# Mutations of a helical minibinder against a HIT domain-containing protein

The site on the HIT domain-containing protein from Oribacterium posed a problem of mixed chemistry. Hydrophobic side chains, many of them isoleucines, lay among lysines, acidic residues and loop backbone. A binder has to cover such a nonpolar surface without cutting the neighboring polar groups off from water and leaving them unpaired.

Target sequence: MSADCIFCKIANGEIPAKTIYEDADFRVILDIAPGTPGHALILPKSHGEDLFSLDDAVLQKVFPLAKRVAKAIMKATGAKGCNIVQNNGEVAGQTVHHFHVHIIPRFGTEGNIVSWNPSGYADGEMEVLQEKMVKELHG

Starting minibinder, 84 residues: SLNRMRRYKEMKEELEEIHQKFLGGASREEVKAGFRRLLRKYPEFAEYVGMEFVHLFAKLKMSSKQAEEITELFLDVYKELFAQ

Here is the predicted structure of the unmutated complex.
């Protein structure tokens, strides 16, 4: 994905959006079809397609900013909680290949926004997978 | 107001129609003409158009390549009408 993607253009101000915060590395905008009132997006100004390709120097600033922005949003909206959602890959719901973080205020009345259908493991499958995952983290 | 809400709904419908024509093979010039008419008719909603694109990309299941192309066509028109 090139630096000419739509989120690059929004983050650097070429395409306007409802901005609530901006610094040298990020722009935070409102989602105009929000899951809940105050639903915002943190957009890095530098291009990385996902968690795995975003520059670590920028990535390390993401959660400190999310904390600050989420606090402000919850205070402004009266939300009782929030979800922080970052999707990687089309199968996980990522449609724009520019790393971005959703902050979704929660009020307790809106039903499921971030959910899954629980499933289970056959005998021994969890332990086999655990071993494979541990190996990958050490390799 | 009710008038602003009506105009926003109309803008969204026209924006989706432009995307559908693009996906159906409309020429670059036809798509750009659509964006030009839209931005001239609804300048008060310019700050909403970028995010409407994002939602339409998801709704219409557009590929990254399609999304990039239509975004470039929009930006060309936007620069034509609003840039100095």
């Amino acid at each position: 994905m090139s630096a000419d993607c739509i989120f690059c253009k929004i983050a650097n101000g070429e395409i306007p959006a409802k901005t609530i915060y901006e610094d040298a590395d990020f722009r935070v905008i409102l989602d105009i079809a929000p899951g809940t009132p105050g639903h915002a997006l943190i957009l890095p100004k530098s291009h990385g397609e996902d968690l795995f390709s975003l520059d670590d120097a920028v990535l390390q600033k993401v959660f400190p900013l999310a904390k600050r922005v989420a606090k402000a949003i919850m205070k402004a909206t009266g939300a009782k909680g929030c979800n922080i959602v970052q999707n990687n890959g089309e199968v996980a719901g990522q449609t724009v290949h520019h790393f971005h973080v959703h902050i979704i205020p929660r009020f307790g009345t809106e039903g499921n926004i971030v959910s899954w259908n629980p499933s289970g493991y056959a005998d021994g499958e969890m332990e086999v997978l655990q071993e494979k995952m541990v190996k990958e983290l050490h390799g | 107001s009710l008038n602003r809400m009506r105009r926003y709904k109309e803008m969204k419908e026209e924006l989706e129609e432009i995307h559908q024509k693009f996906l159906g093979g409309a020429s670059r010039e036809e798509v750009k003409a659509g964006f030009r008419r839209l931005l001239r008719k609804y300048p008060e909603f310019a700050e909403y158009v970028g995010m409407e694109f994002v939602h339409l990309f998801a709704k219409l299941k557009m590929s990254s390549k399609q999304a990039e192309e239509i975004t470039e066509l929009f930006l060309d028109v936007y620069k034509e009408l609003f840039a100095q």

All structures and effects on binding described here were predicted by computation, and none was measured in a laboratory. The binder met the target through helices 3 and 4. Each mutant was made from the current lead, the best design up to that point, and was compared with it.

## Charged and nonpolar contacts of helices 3 and 4

E47A shortened binder Glu47 in helix 3, which lay against the target loop at Pro16, Ala17 and Lys18 and formed a salt bridge with the lysine. The mutant ranked lower than the starting design and was dropped. It could not be placed reliably on the target, so its contacts were unknown, but loss of the charge pair was a likely cause.

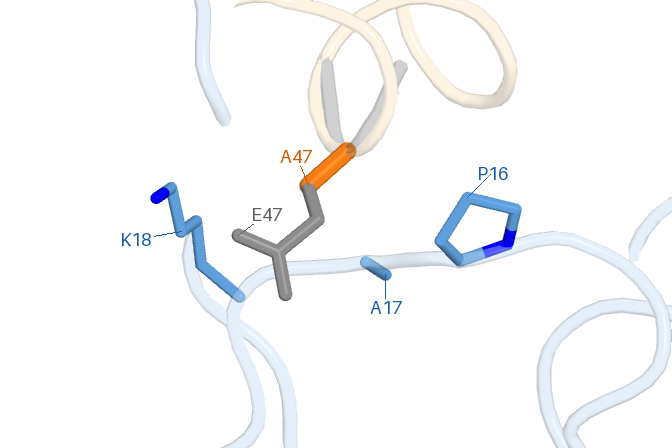
E47A beside target Pro16, Ala17 and Lys18, with the old side chain in gray, the new one in orange and target residues in blue. Each close-up shows one of several predicted models, with close polar atoms joined by dashes; the text counts only contacts that most of the models share.

E68I put a branched hydrocarbon in place of binder Glu68, a helix 4 residue that only grazed target Met1. This mutation was predicted to be harmful and was not kept. No dependable binding geometry emerged. Isoleucine may have been a poor match for the largely polar surroundings near the target's N-terminus.

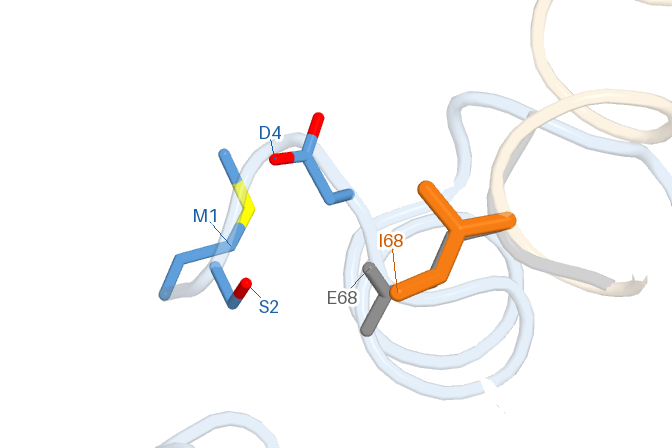
E68I with target Met1, Ser2 and Asp4.

E68D kept the charge of the same glutamate near target Met1 but removed a methylene group. The mutant ranked higher and became the current lead. Binder Asp68 now rested against target Asp4. Since both were acidic, charge attraction could not explain the gain, and the shorter side chain may simply have fitted this edge better.

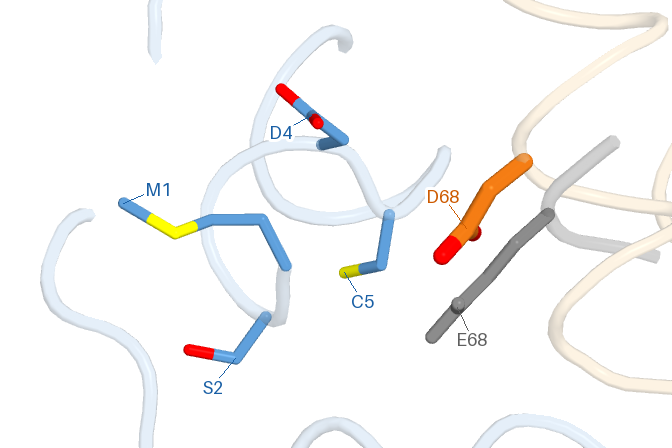
E68D with target Met1, Ser2, Asp4 and Cys5.

F57Q exchanged the ring of binder Phe57, which sat in helix 3 against target Ile6, for a polar amide. The change was predicted to destabilize the complex and was discarded. The mutant's position on the target was uncertain, but glutamine would be expected to cover an isoleucine less effectively than a phenyl ring.

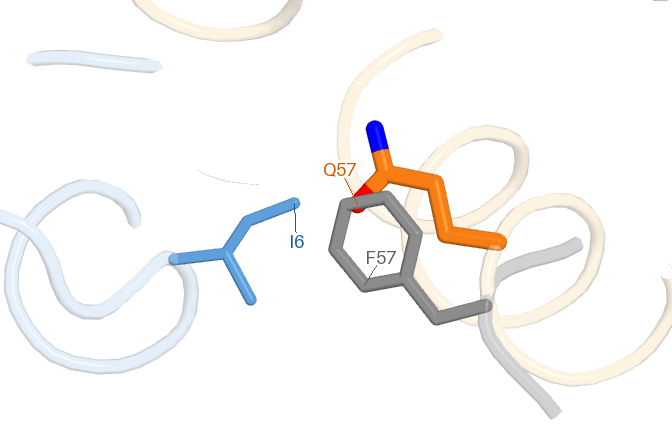
F57Q with target Ile6.

E47V and T71D were made together. Binder Glu47 touched target Pro16 and paired with Lys18, while binder Thr71 in helix 4 contacted target Ile6 and Lys9. The double mutant ranked far worse, leaving the lead unchanged, and gave no trustworthy pose. Removing the salt bridge and placing a carboxylate beside an isoleucine were both plausible costs, but their shares could not be separated.

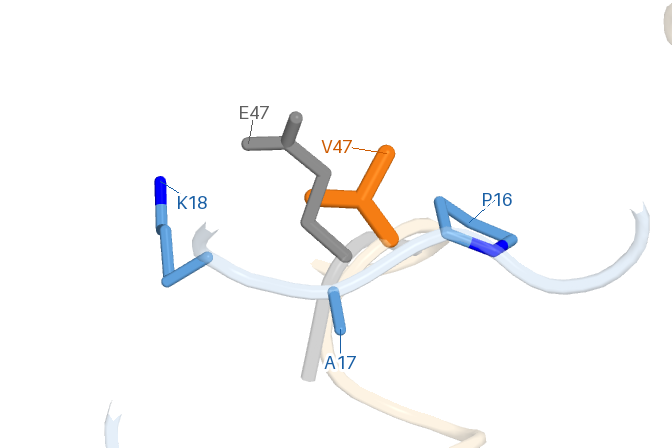
E47V, laid onto the earlier design's pose, with target Pro16, Ala17 and Lys18.

T71N changed only that threonine, the neighbor of target Ile6 and Lys9. It ranked far below the current lead and was rejected. Its contacts could not be assigned with confidence. Threonine has a methyl group that both asparagine and aspartate lack, which suggested that this position needed some compact nonpolar surface facing the target helix.

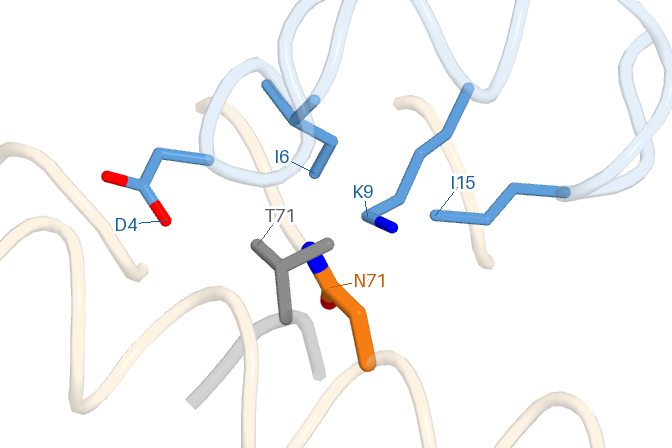
T71N with target Asp4, Ile6, Lys9 and Ile15.

## Positions bordering the target loops

A67Q lengthened binder Ala67 in helix 4, which had no consistent contact with the target. The mutant ranked far higher and took over as the current lead. Gln67 formed a hydrogen bond to the backbone of target Thr95, probably because its amide could reach a loop too distant for alanine. A close approach of like charges, binder Glu72 and target Asp4, also disappeared and may have contributed to the gain.

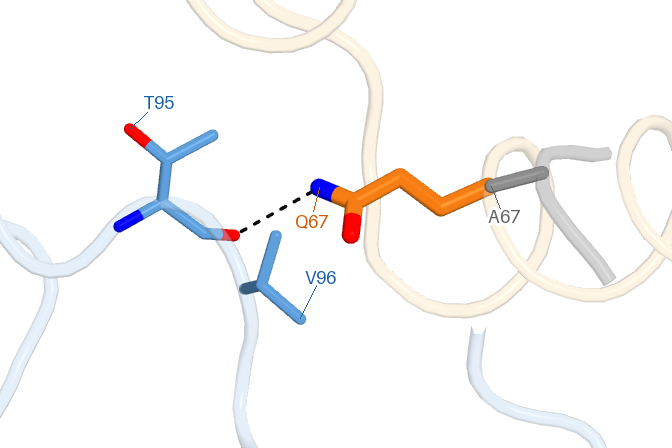
A67Q with target Thr95 and Val96.

Y48E placed an acid at binder Tyr48 in helix 3, whose side chain leaned on target Lys18 and Ile32. The mutation was predicted to be harmless but offered no clear gain, so tyrosine stayed. Glu48 formed a salt bridge with the lysine and still touched the isoleucine. The new charge pair may have roughly compensated for the lost aromatic surface.

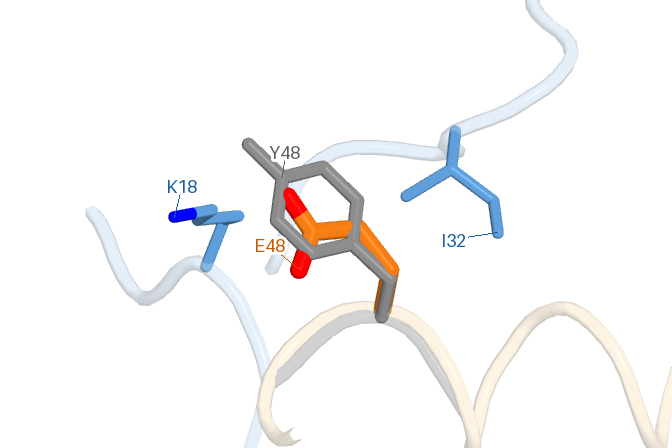
Y48E with target Lys18 and Ile32.

G50M added a long side chain at binder Gly50, where helix 3 just brushed target Ile6, Ile10 and Ile15. It was predicted to destabilize the complex severely and was set aside. Met50 did contact target Ile6 and Ile15, but binder Glu47, Met51 and Phe74 lost their packing against target Lys18, Leu41 and Ile15, respectively. Methionine was probably too large for the gap and pushed the surrounding surfaces apart.

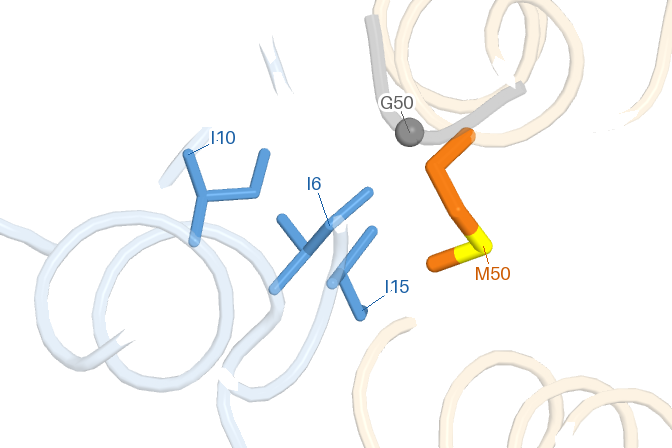
G50M with target Ile6, Ile10 and Ile15.

## Along helix 4 and the adjoining face of helix 3

F82R replaced binder Phe82, near the end of helix 4 and without any lasting target contact. The mutant ranked better and was carried forward as the current lead. Arg82 did not engage the target either, so the contacts did not explain the result. A charged residue may have suited this part of the binder itself better than a hydrophobic ring.

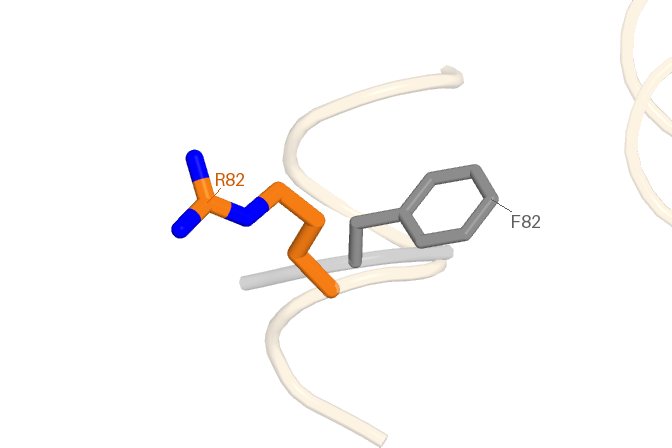
F82R, with no target residue near enough to be drawn.

D68F introduced an aromatic ring at binder Asp68, which lay against target Asp4. This mutant ranked lower, and aspartate was retained. Phe68 touched target Cys5 as well as Asp4, so broader contact did not translate into a better design. Together with E68I, the result suggested that hydrophobic bulk was unsuited to this polar edge.

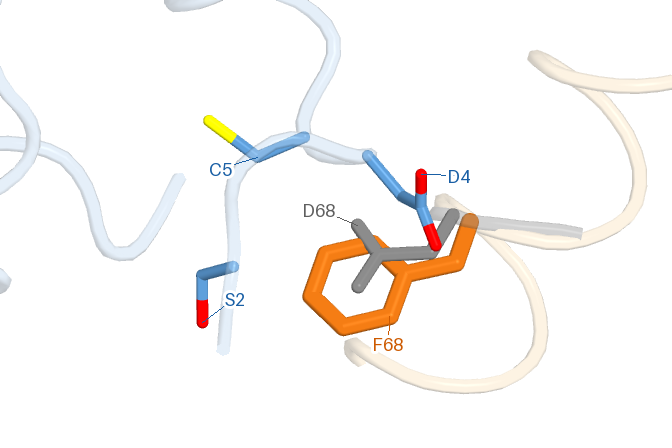
D68F with target Ser2, Asp4 and Cys5.

F53M and L75V altered both helices at once. Binder Phe53 had rested on target Ile6, and binder Leu75 on target Lys9 and Glu14. The pair was predicted to stabilize the complex, and both mutations entered the current lead. Met53 maintained the contact with target Ile6, while Val75 kept target Lys9 and met Ile15 instead of Glu14. A more flexible side chain at 53 or a more hydrophobic partner for 75 could have helped, but neither mutation was tested alone.

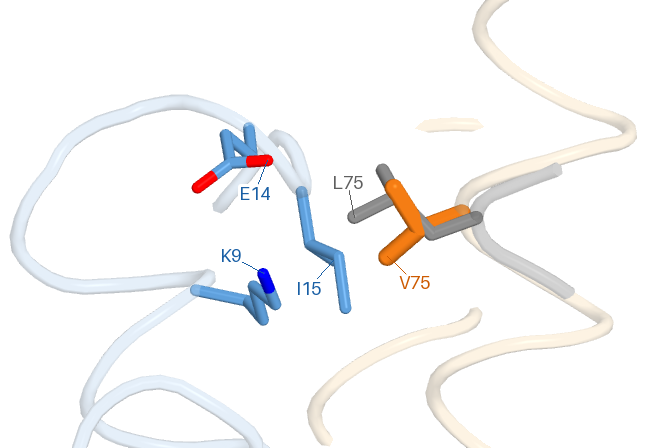
L75V with target Lys9, Glu14 and Ile15.

## The target-facing side of helix 3

E52D shortened binder Glu52, which contacted target Ile32. The ranking was essentially unchanged, and the lead kept its glutamate. Asp52 reached the same isoleucine, suggesting that this contact depended little on the length of the acidic side chain.

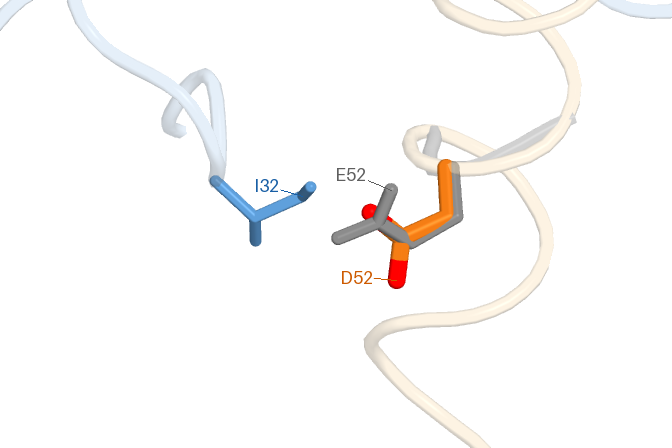
E52D with target Ile32.

E47D made the same substitution at binder Glu47, which in the current lead lay against target Lys18 and formed a salt bridge with it. The mutation was predicted to be neutral and was not adopted. Asp47 preserved the bridge and also touched target Pro16 and Ala17. Set beside the alanine mutant, this implied that negative charge mattered more here than reach.

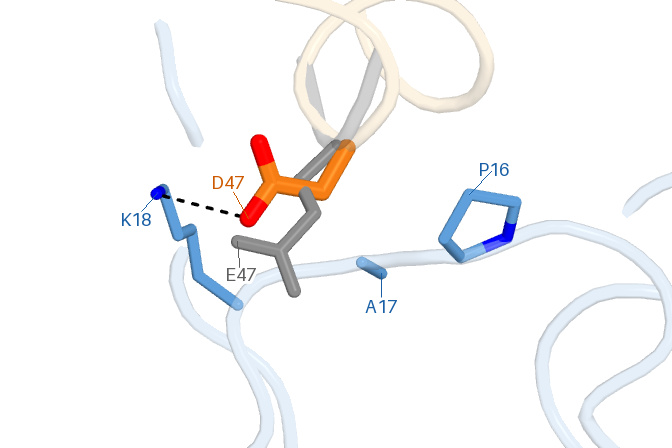
E47D with target Pro16, Ala17 and Lys18.

V54L and D68L were combined in one mutant. Binder Val54 sat among target Ile6, Phe7 and Val96, and binder Asp68 adjoined target Asp4. The combination ranked far lower and was discarded. Leu54 kept target Phe7 and Val96 but lost Ile6, while Leu68 touched target Asp4 and Cys5.

Elsewhere, binder Glu47 gained contact with target Pro16, but binder Met53 parted from target Ile6, and binder His55 lost both its hydrogen bond to target Asp31 and its contact with Ala33. The larger residue at 54 may have displaced helix 3. However, other hydrophobic residues at 68 had also fared poorly, so the loss could not be assigned to either mutation alone.

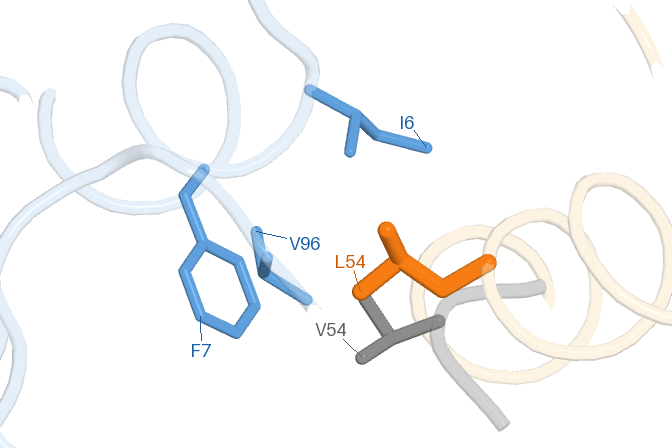
V54L with target Ile6, Phe7 and Val96.

G50A added a methyl group to binder Gly50, in light contact with target Ile6, Ile10 and Ile15. The mutant ranked about level with the current lead, which retained glycine. Ala50 settled against those isoleucines, and binder Glu47, Tyr78 and Lys79 gained packing against target Pro16, Ile15 and Glu14, respectively. Binder Met51, however, lost touch with target Phe7. The gap apparently had room for a methyl group, though filling it brought no net benefit.

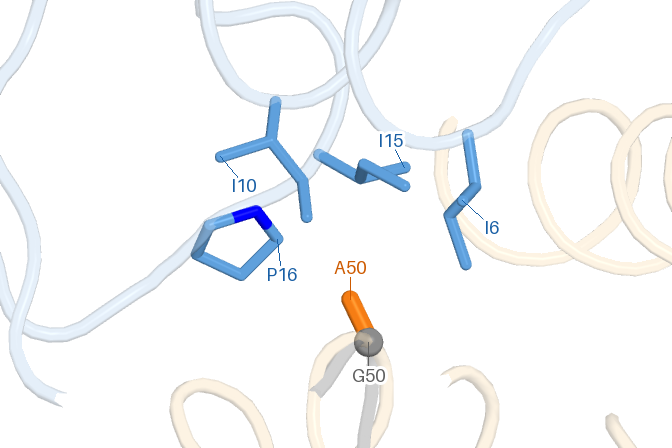
G50A with target Ile6, Ile10, Ile15 and Pro16.

M53Y substituted a phenol ring for the flexible chain of binder Met53, which lay on target Ile6. The mutation was predicted to be very harmful, and methionine remained. Tyr53 still contacted that isoleucine, while binder Met51 no longer reached target Phe7. G50A had lost the same contact without penalty, so this was an incomplete explanation. Because earlier leads had accommodated phenylalanine at 53, the tyrosine hydroxyl may have been poorly placed, although a cost from the ring itself could not be excluded.

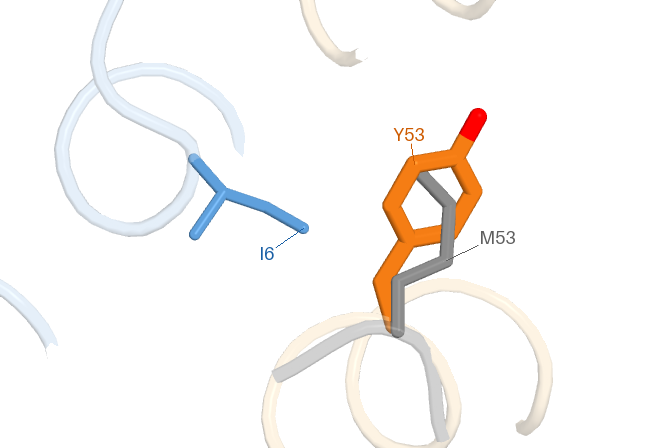
M53Y with target Ile6.

## The interface as a whole

The best design was the lead established by the F53M and L75V pair, which also carried A67Q, E68D and F82R. It ranked far higher than the starting design, and its interface was predicted with confidence.

Final sequence: SLNRMRRYKEMKEELEEIHQKFLGGASREEVKAGFRRLLRKYPEFAEYVGMEMVHLFAKLKMSSKQQDEITELFVDVYKELRAQ

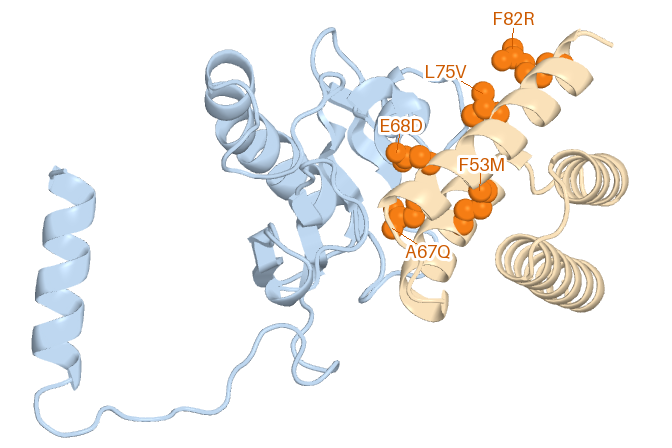
The final complex, with the target in pale blue, the binder in pale orange and side chains that differ from the start as orange spheres.

The predictions favored a closely fitted nonpolar center. Binder Met53, Val54, Phe57 and Thr71 surrounded target Ile6, with methionine preferred to tyrosine at 53, a phenyl ring to an amide at 57, and threonine to asparagine at 71. Position 50 needed to stay as small as glycine or alanine. Binder Met51 covered target Phe7, Ile29, Ile32 and Leu41, while binder His55, Phe74 and Tyr78 engaged target Asp31, Ile15 and Pro16, respectively, although these binder positions were never varied.

Around that center, the predictions favored an acid of either length at binder position 47 for target Lys18, glutamine at 67 to reach the backbone of target Thr95, and aspartate at 68. Valine at 75 was favored in combination with Met53, and arginine at 82 without any steady target contact. Position 48 accepted tyrosine or glutamate, and 52 either acid. The changes they disfavored were loss of the charge at 47, a long side chain at 50, tyrosine at 53, amides at 57 or 71, and hydrophobic bulk at 68, whether alone or paired with leucine at 54.